Client: The target is a bacterial cupin domain-containing protein, possibly a single domain of it: MDHKNIFANIPKQISSEVLEDLIKTEHFRVERIVSHGHSSAQDYWYDQEQDEWVIILKGSAGLLFEGNDTAVIMNPGDYVNIPAHQKHRVEWTAPHAETVWLAIHY

The starting binder is a nanobody: ELQLVESGGGLVQAGGSLTVSCAASGFALRKYIMHWSRQAPGKERELVATIVTQGITFYADTVKGRFTISRDNAKNTLYLQMNSLKPEDTAMYYCARKENYDGNSLYWGQGTQVTVSG

Modelled complex:
Amino acid sequence: MDHKNIFANIPKQISSEVLEDLIKTEHFRVERIVSHGHSSAQDYWYDQEQDEWVIILKGSAGLLFEGNDTAVIMNPGDYVNIPAHQKHRVEWTAPHAETVWLAIHY
Amino acid sequence: ELQLVESGGGLVQAGGSLTVSCAASGFALRKYIMHWSRQAPGKERELVATIVTQGITFYADTVKGRFTISRDNAKNTLYLQMNSLKPEDTAMYYCARKENYDGNSLYWGQGTQVTVSG
Repeated sequence: MDHKNIFANIPKQISSEVLEDLIKTEHFRVERIVSHGHSSAQDYWYDQEQDEWVIILKGSAGLLFEGNDTAVIMNPGDYVNIPAHQKHRVEWTAPHAETVWLAIHY
Repeated sequence: ELQLVESGGGLVQAGGSLTVSCAASGFALRKYIMHWSRQAPGKERELVATIVTQGITFYADTVKGRFTISRDNAKNTLYLQMNSLKPEDTAMYYCARKENYDGNSLYWGQGTQVTVSG
């Protein structure tokens, strides 16, 4: 049984976020997201059918929920559970290093 | 009209200090992620300092502890205070606004030259 490392195989230069499904079934999906200063486009809000549990493993980000004035600051080890249809967007990600997110959609 | 106009560059002795400014017009600075970048001769542009919309700052390792990014929202002006300057800090310094429409592109100012001698 081989093990894998979530920090392996990250491209050195990325022009957009890199998304990779680590596990995908009919009932849930585990996704790695890599950002480097990326943020959501103007007035774009995620509105998703599934719940999303997401943790920052490396880097940092600001995650803004609809109705709030200020983004939640996410540092390594910080996680949030985003209920289905809770509108949210990425205000910023750390611009000088990679940010690695692990998301579970269920 | 959207504009970013840098100023305050010049010649400074090694170990000295200098502040460069970026006057913004056509938008409110506080609503955008703002950067200072620099380009030394023969090198690629390097992201030096960042201030995000909620005021948190980030720095390249090469300037951390020496440079400070700040903004004055009333004057709509971005600043870079540079202390303990070294000859390798010699570069054209650019103000940049992160574009919101695609979340990735940058709008650049014209730049201001900083030259560190000695």

Where does it sit?

Consultant: Across target strands and loops around Trp92. Numbering each chain sequentially, without an antibody scheme, binder Ile33 in CDR1 and Val52, Ile56 and Phe58 in CDR2 surround that tryptophan. CDR3 hydrogen-bonds to target loops at Ser15, Gly37, Ser39 and Gln42. All structures and binding effects here are computed, with no experimental test.

Client: With that nanobody as the reference, does I33N+F58L+Y101F send binding up, down or leave it flat?

Consultant: Sharply down, in the prediction. Binder Ile33 and Phe58 originally rest on target Trp92, with Phe58 also covering Ala94, Pro95 and His96. The variant has no reliable placement. A polar asparagine and a smaller leucine may weaken that hydrophobic cover.

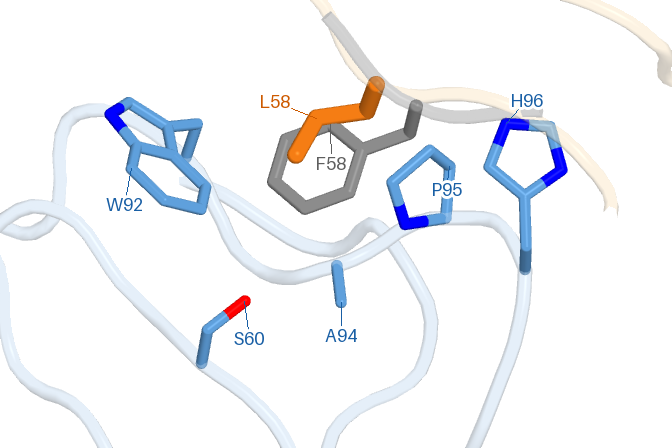
F58L beside target Trp92, Pro95 and His96, with the old side chain gray, the new orange and target residues blue. These views use one predicted model apiece and draw its polar contacts as dashes; the discussion ignores those that don't recur across predictions.

Client: Is V52F+F58E+D102L a help, a hindrance or neither?

Consultant: A major predicted hindrance, leaving the binding mode uncertain. Phenylalanine may crowd target Trp92 where valine fits, while glutamate puts a charge where an aromatic ring lies against it.

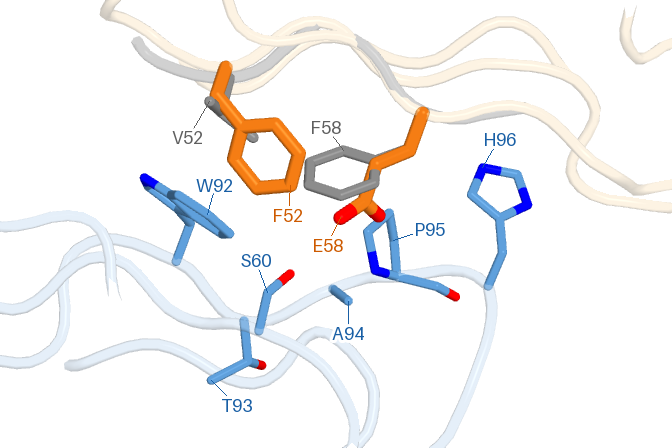
F58E and V52F, overlaid on the reference pose, near target Trp92 and Pro95.

Client: Characterise the outcome of Q54V+D102F+G103P.

Consultant: Severely impaired binding is expected, with no dependable arrangement. Binder Gln54 hydrogen-bonds to target Trp92 and the Ala71 backbone, which valine's side chain cannot do. The CDR3 mutations replace only glancing contacts but could also matter.

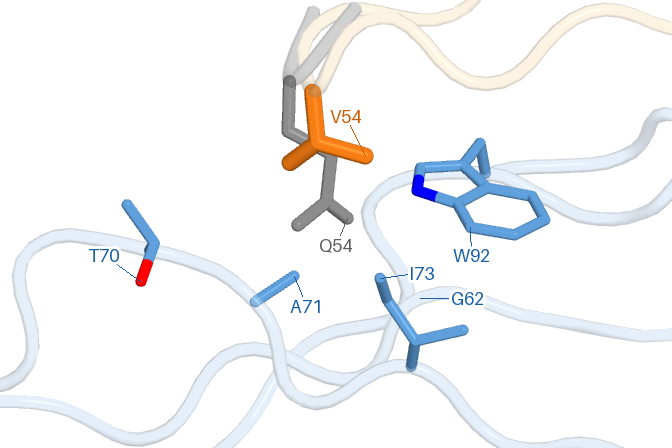
Q54V near target Ala71, Ile73 and Trp92.

Client: Up, down or flat for T50F+N100L+G103T?

Consultant: Far down, as modelled, and the nanobody finds no convincing position. In the reference, binder Thr50 touches target Pro95 and hydrogen-bonds to His96, while binder Asn100 pairs backbones with target Gln42. Phenylalanine lacks threonine's hydroxyl and may be too large.

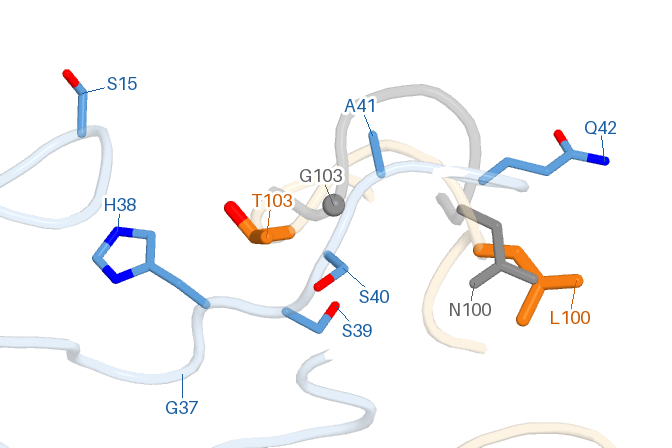
G103T and N100L along target Gly37 to Gln42.

Client: Your verdict on V52L+N100F+Y101F?

Consultant: A hindrance to predicted binding. Binder Leu52 still meets target Trp92, and binder Phe100 keeps the backbone bond to target Gln42 while adding packing there. But binder Ile33 leaves Trp92, and binder Gln54 loses its Ala71 bond and Ile73 contact. Perhaps the longer leucine displaces its neighbours.

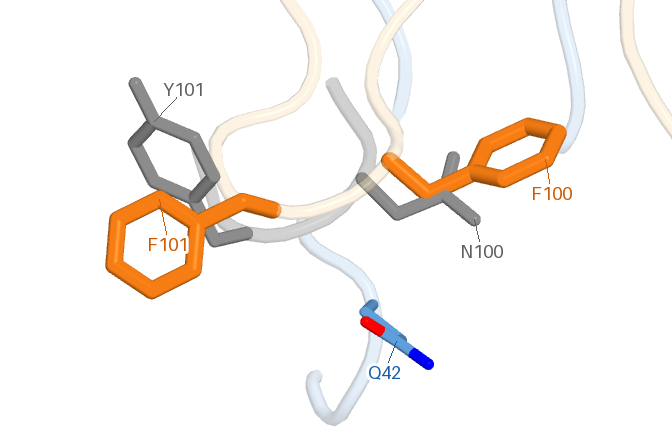
N100F and Y101F beside target Gln42.

Client: How would you characterise T50Y alone?

Consultant: Greatly impaired binding is predicted, without a trustworthy complex. Threonine's small polar side chain fits against target Pro95 and His96. Tyrosine also has a hydroxyl, so bulk is the likelier problem, consistent with the earlier phenylalanine variant.

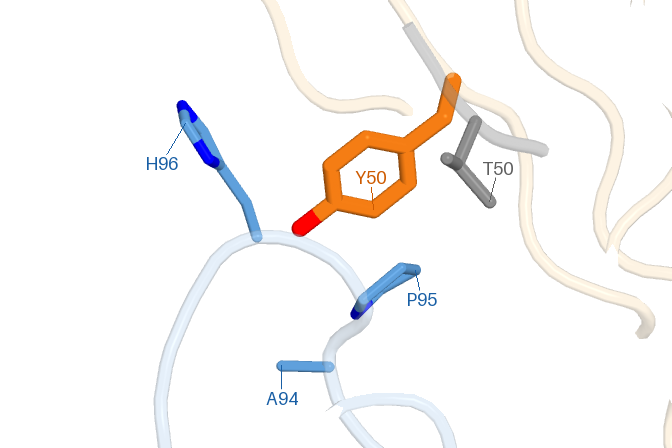
T50Y beside target Ala94, Pro95 and His96.

Client: Which way does G103D move binding?

Consultant: Up, by prediction, making this the reference. The aspartate only grazes target Ser15 and Ser16. However, binder Asn104 gains hydrogen bonds to target His38 and the His36 backbone, and binder Lys98 trades its bond to target Gly37 for packing on His38. Replacing flexible glycine may favor a loop shape that positions those neighbours.

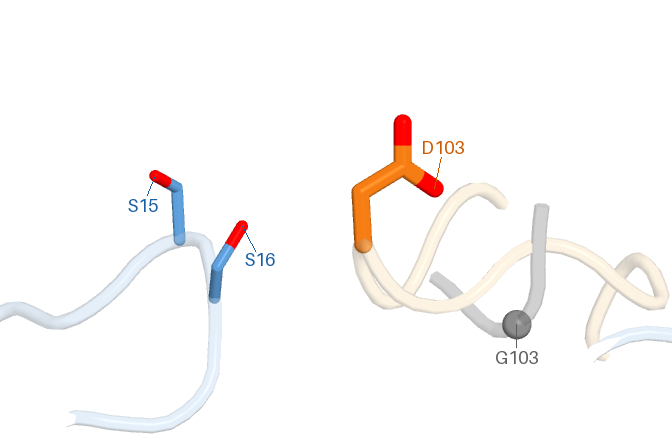
G103D near target Ser15 and Ser16, with the old binder overlaid on the new pose.

Client: Does Y32G+Y59P+D103N help or hinder?

Consultant: It hinders modelled binding badly. None of the replaced residues makes close contact, yet binder Thr50, Lys98 and Asn100 lose interactions with target His96, His38 and Gln42 respectively, despite new bonds elsewhere to Glu91 and His96. Glycine and proline may disturb the supporting backbone.

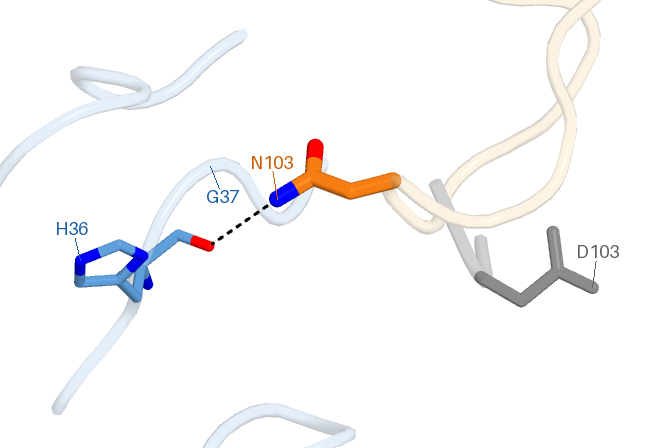
D103N near target His36 and Gly37, with the old binder overlaid on the new pose.

Client: Characterise I33F+T53P+K98R.

Consultant: Impaired binding is expected. Binder Phe33 retains contact with target Trp92, and binder Arg98 bonds to target Ser39 and the Gly37 backbone. However, binder Gln54 and Ile56 both leave target Ile73, and the bond to target Ala71 disappears. Proline or the larger ring may shift CDR2.

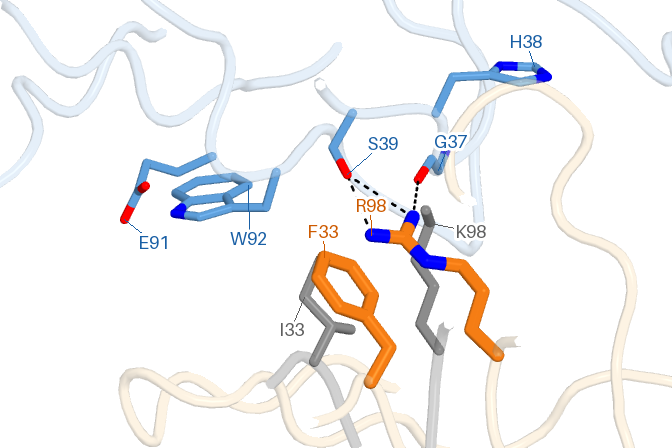
I33F and K98R near target Gly37, Ser39 and Trp92.

Client: Is Y59H+K98Y+N100T up, down or flat?

Consultant: Steeply down in the prediction. Binder Tyr98 still bonds to target Ser39, but binder Thr100 touches target Ala41 instead of pairing with Gln42. Binder Asn104 and Thr50 also lose bonds to the target's histidines. Keeping the Ser39 bond apparently cannot offset these losses.

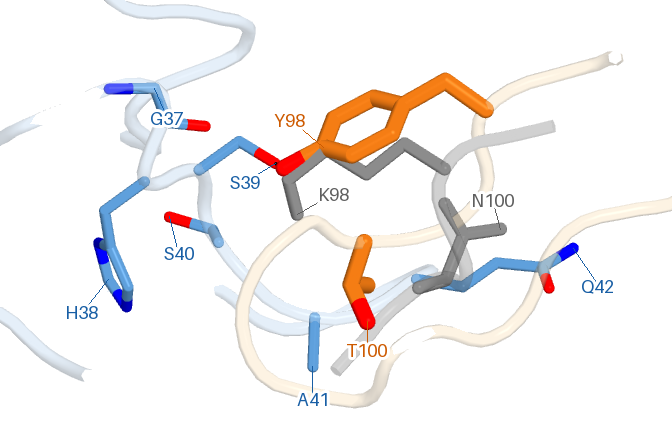
N100T and K98Y along target Gly37 to Gln42.

Client: Help, hindrance or neither for I33H+V52Y+T53S?

Consultant: A large predicted hindrance, with no credible docking. Binder Ile33 and Val52 offer target Trp92 compact aliphatic surfaces, and larger, more polar rings probably fit that space poorly.

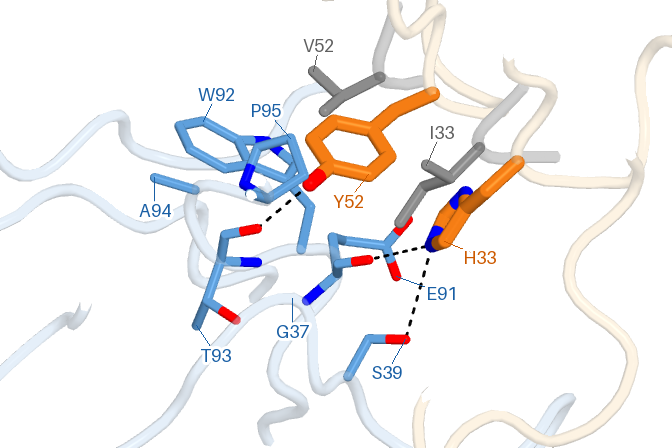
V52Y and I33H around target Glu91 and Trp92.

Client: What is the outcome of Y32D+I56S+Y59L?

Consultant: Heavily impaired computed binding, and an unresolved placement. Of these binder positions, only Ile56 packs firmly, bridging target Ile73 and Trp92. Small, polar serine would plausibly lose that bridge, although the tyrosines may matter structurally.

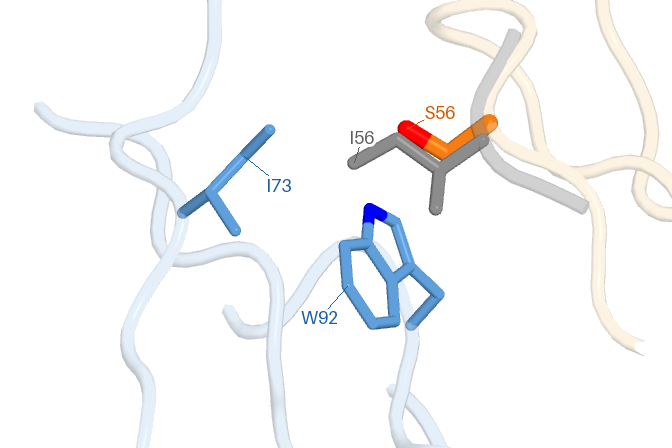
I56S beside target Ile73 and Trp92.

Client: Up, down or flat with Q54V+N100G+N104D?

Consultant: Far down, as predicted. Binder Val54 touches target Trp92 but lacks glutamine's hydrogen bonds. Binder Gly100 gives up target Gln42, binder Asp104 disengages from target His36 to His38, and binder Lys98 loses its bond to target Ser39. New contacts from binder Tyr101 to target Ser16 and Glu17 do not compensate.

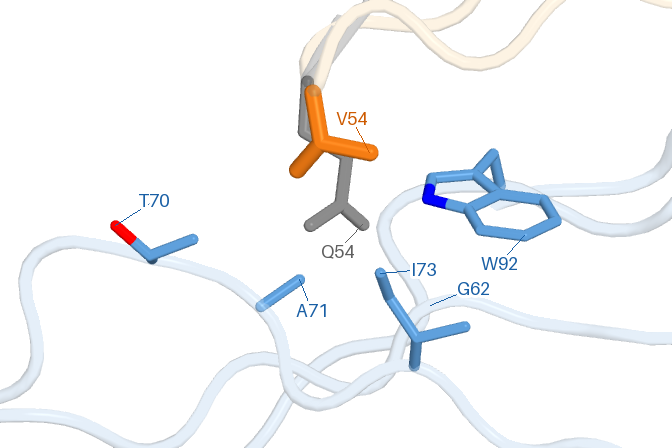
Q54V among target Thr70, Ala71, Ile73 and Trp92.

Client: And your verdict on T53Q+N100G+D103P?

Consultant: A predicted help, and the new reference. Binder Gln53, longer than threonine, hydrogen-bonds to the target's Glu91 backbone, and binder Pro103 lies against target Gly37 and His38. Binder Tyr101 gains packing on target Ser16 and bonds to Glu17, although the Gln42 bond and binder Asn104's histidine bonds go. Both variants containing Gly100 show this tyrosine engagement, suggesting that glycine lets the loop turn differently, but no mutation is isolated.

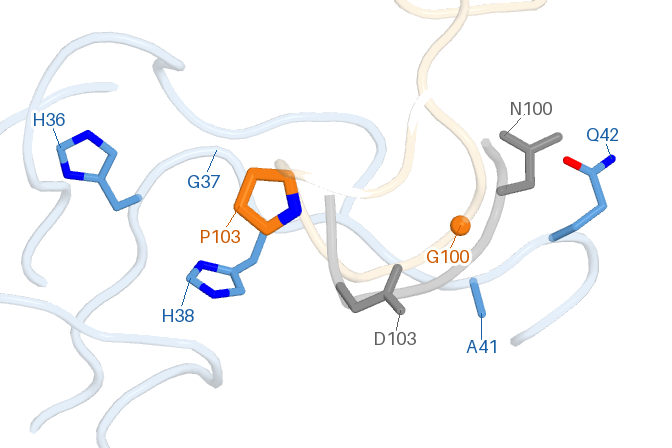
D103P and N100G near target Gly37, His38 and Gln42, with the old binder overlaid on the new pose.

Client: Characterise V52H+K98H+Y101S.

Consultant: Strongly impaired binding is expected, with no well-defined complex. Serine cannot match binder Tyr101's reach across target Ser16, Glu17 and His38. The new histidines may also compromise valine's fit against target Trp92 and lysine's bond to Ser39.

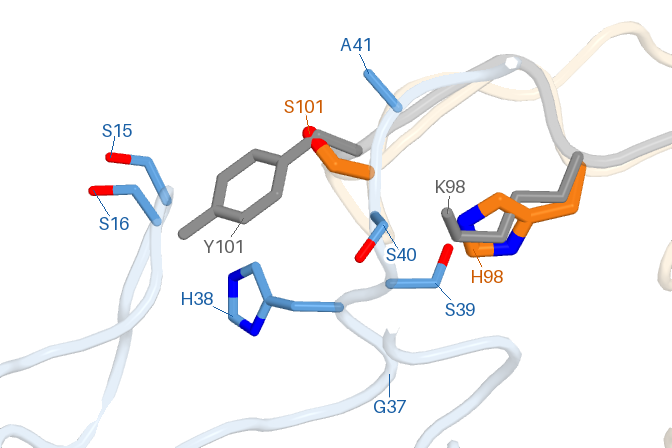
Y101S and K98H near target Ser16, His38 and Ser39.

Client: Which direction for Y32H+Q53T+P103T?

Consultant: Down by a lot, as modelled. Binder Thr103 keeps proline's packing and adds bonds to the target backbone at Ile14 and Ser15. Yet binder Thr53 loses the bond to target Glu91, and binder Tyr101 loses its backbone pairing with target Ser39. Those bonds, or proline's rigidity, may be worth more than the additions.

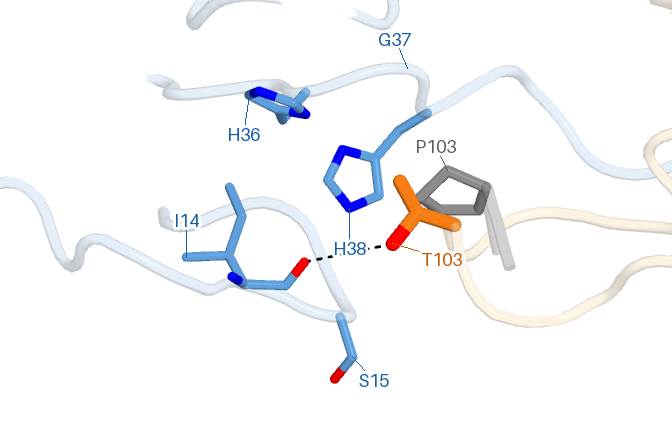
P103T near target Ile14, Ser15, Gly37 and His38.

Client: Is I56V+Y59F+S105D a help or a hindrance?

Consultant: A help to predicted binding, so it becomes the reference. Binder Val56 stays on target Trp92 while releasing Ile73, and binder Gln54 gains packing on target Ala71. Binder Phe59 only brushes target His96, as tyrosine does, and binder position 105 has no lasting contact either way. These contacts do not really explain the gain.

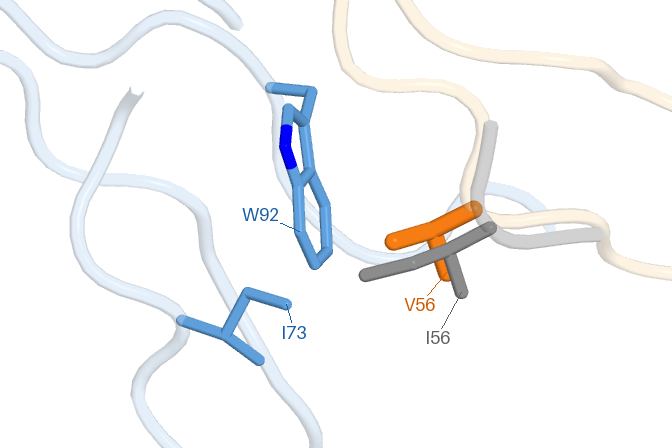
I56V beside target Ile73 and Trp92.

Client: Which design is best overall?

Consultant: That one, carrying T53Q+I56V+Y59F+N100G+G103P+S105D relative to the start. Its interface is confidently modelled and its predicted binding is far better: ELQLVESGGGLVQAGGSLTVSCAASGFALRKYIMHWSRQAPGKERELVATIVQQGVTFFADTVKGRFTISRDNAKNTLYLQMNSLKPEDTAMYYCARKEGYDPNDLYWGQGTQVTVSG

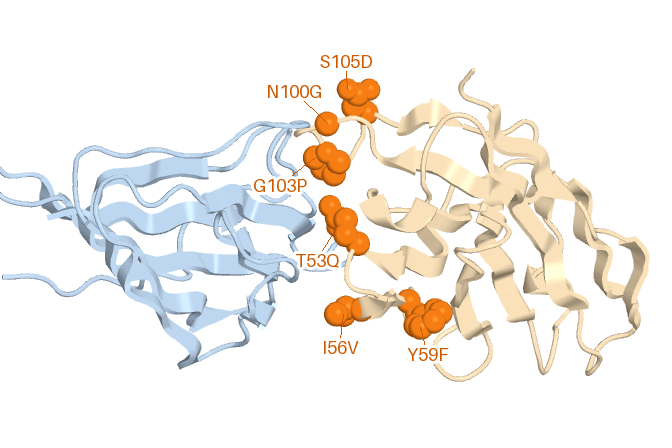
The final complex, with the target pale blue, the binder pale orange and side chains differing from the start as orange spheres.

Client: What does this target want from a binder?

Consultant: The predictions favor a hydrophobic collar around target Trp92: compact aliphatic side chains at binder positions 33, 52 and 56, plus aromatic Phe58. Alongside, small binder Thr50 meets target Pro95, and framework Leu47 meets target His96. Glutamines at binder 53 and 54 have the reach and polarity to bond to the target backbone at Glu91 and Ala71.

In CDR3, they favor Lys98 bonding to target Ser39, flexible Gly100, Tyr101 spanning target Ser16, Glu17 and His38, and Pro103 against target Gly37 and His38. Most of these preferences are inferred from combined mutations. The clearest thing to avoid is a bulky ring at binder 50. More tentatively, avoid enlarging the collar residues or making them polar, removing binder Gln54's hydrogen bonds, or shrinking binder Tyr101.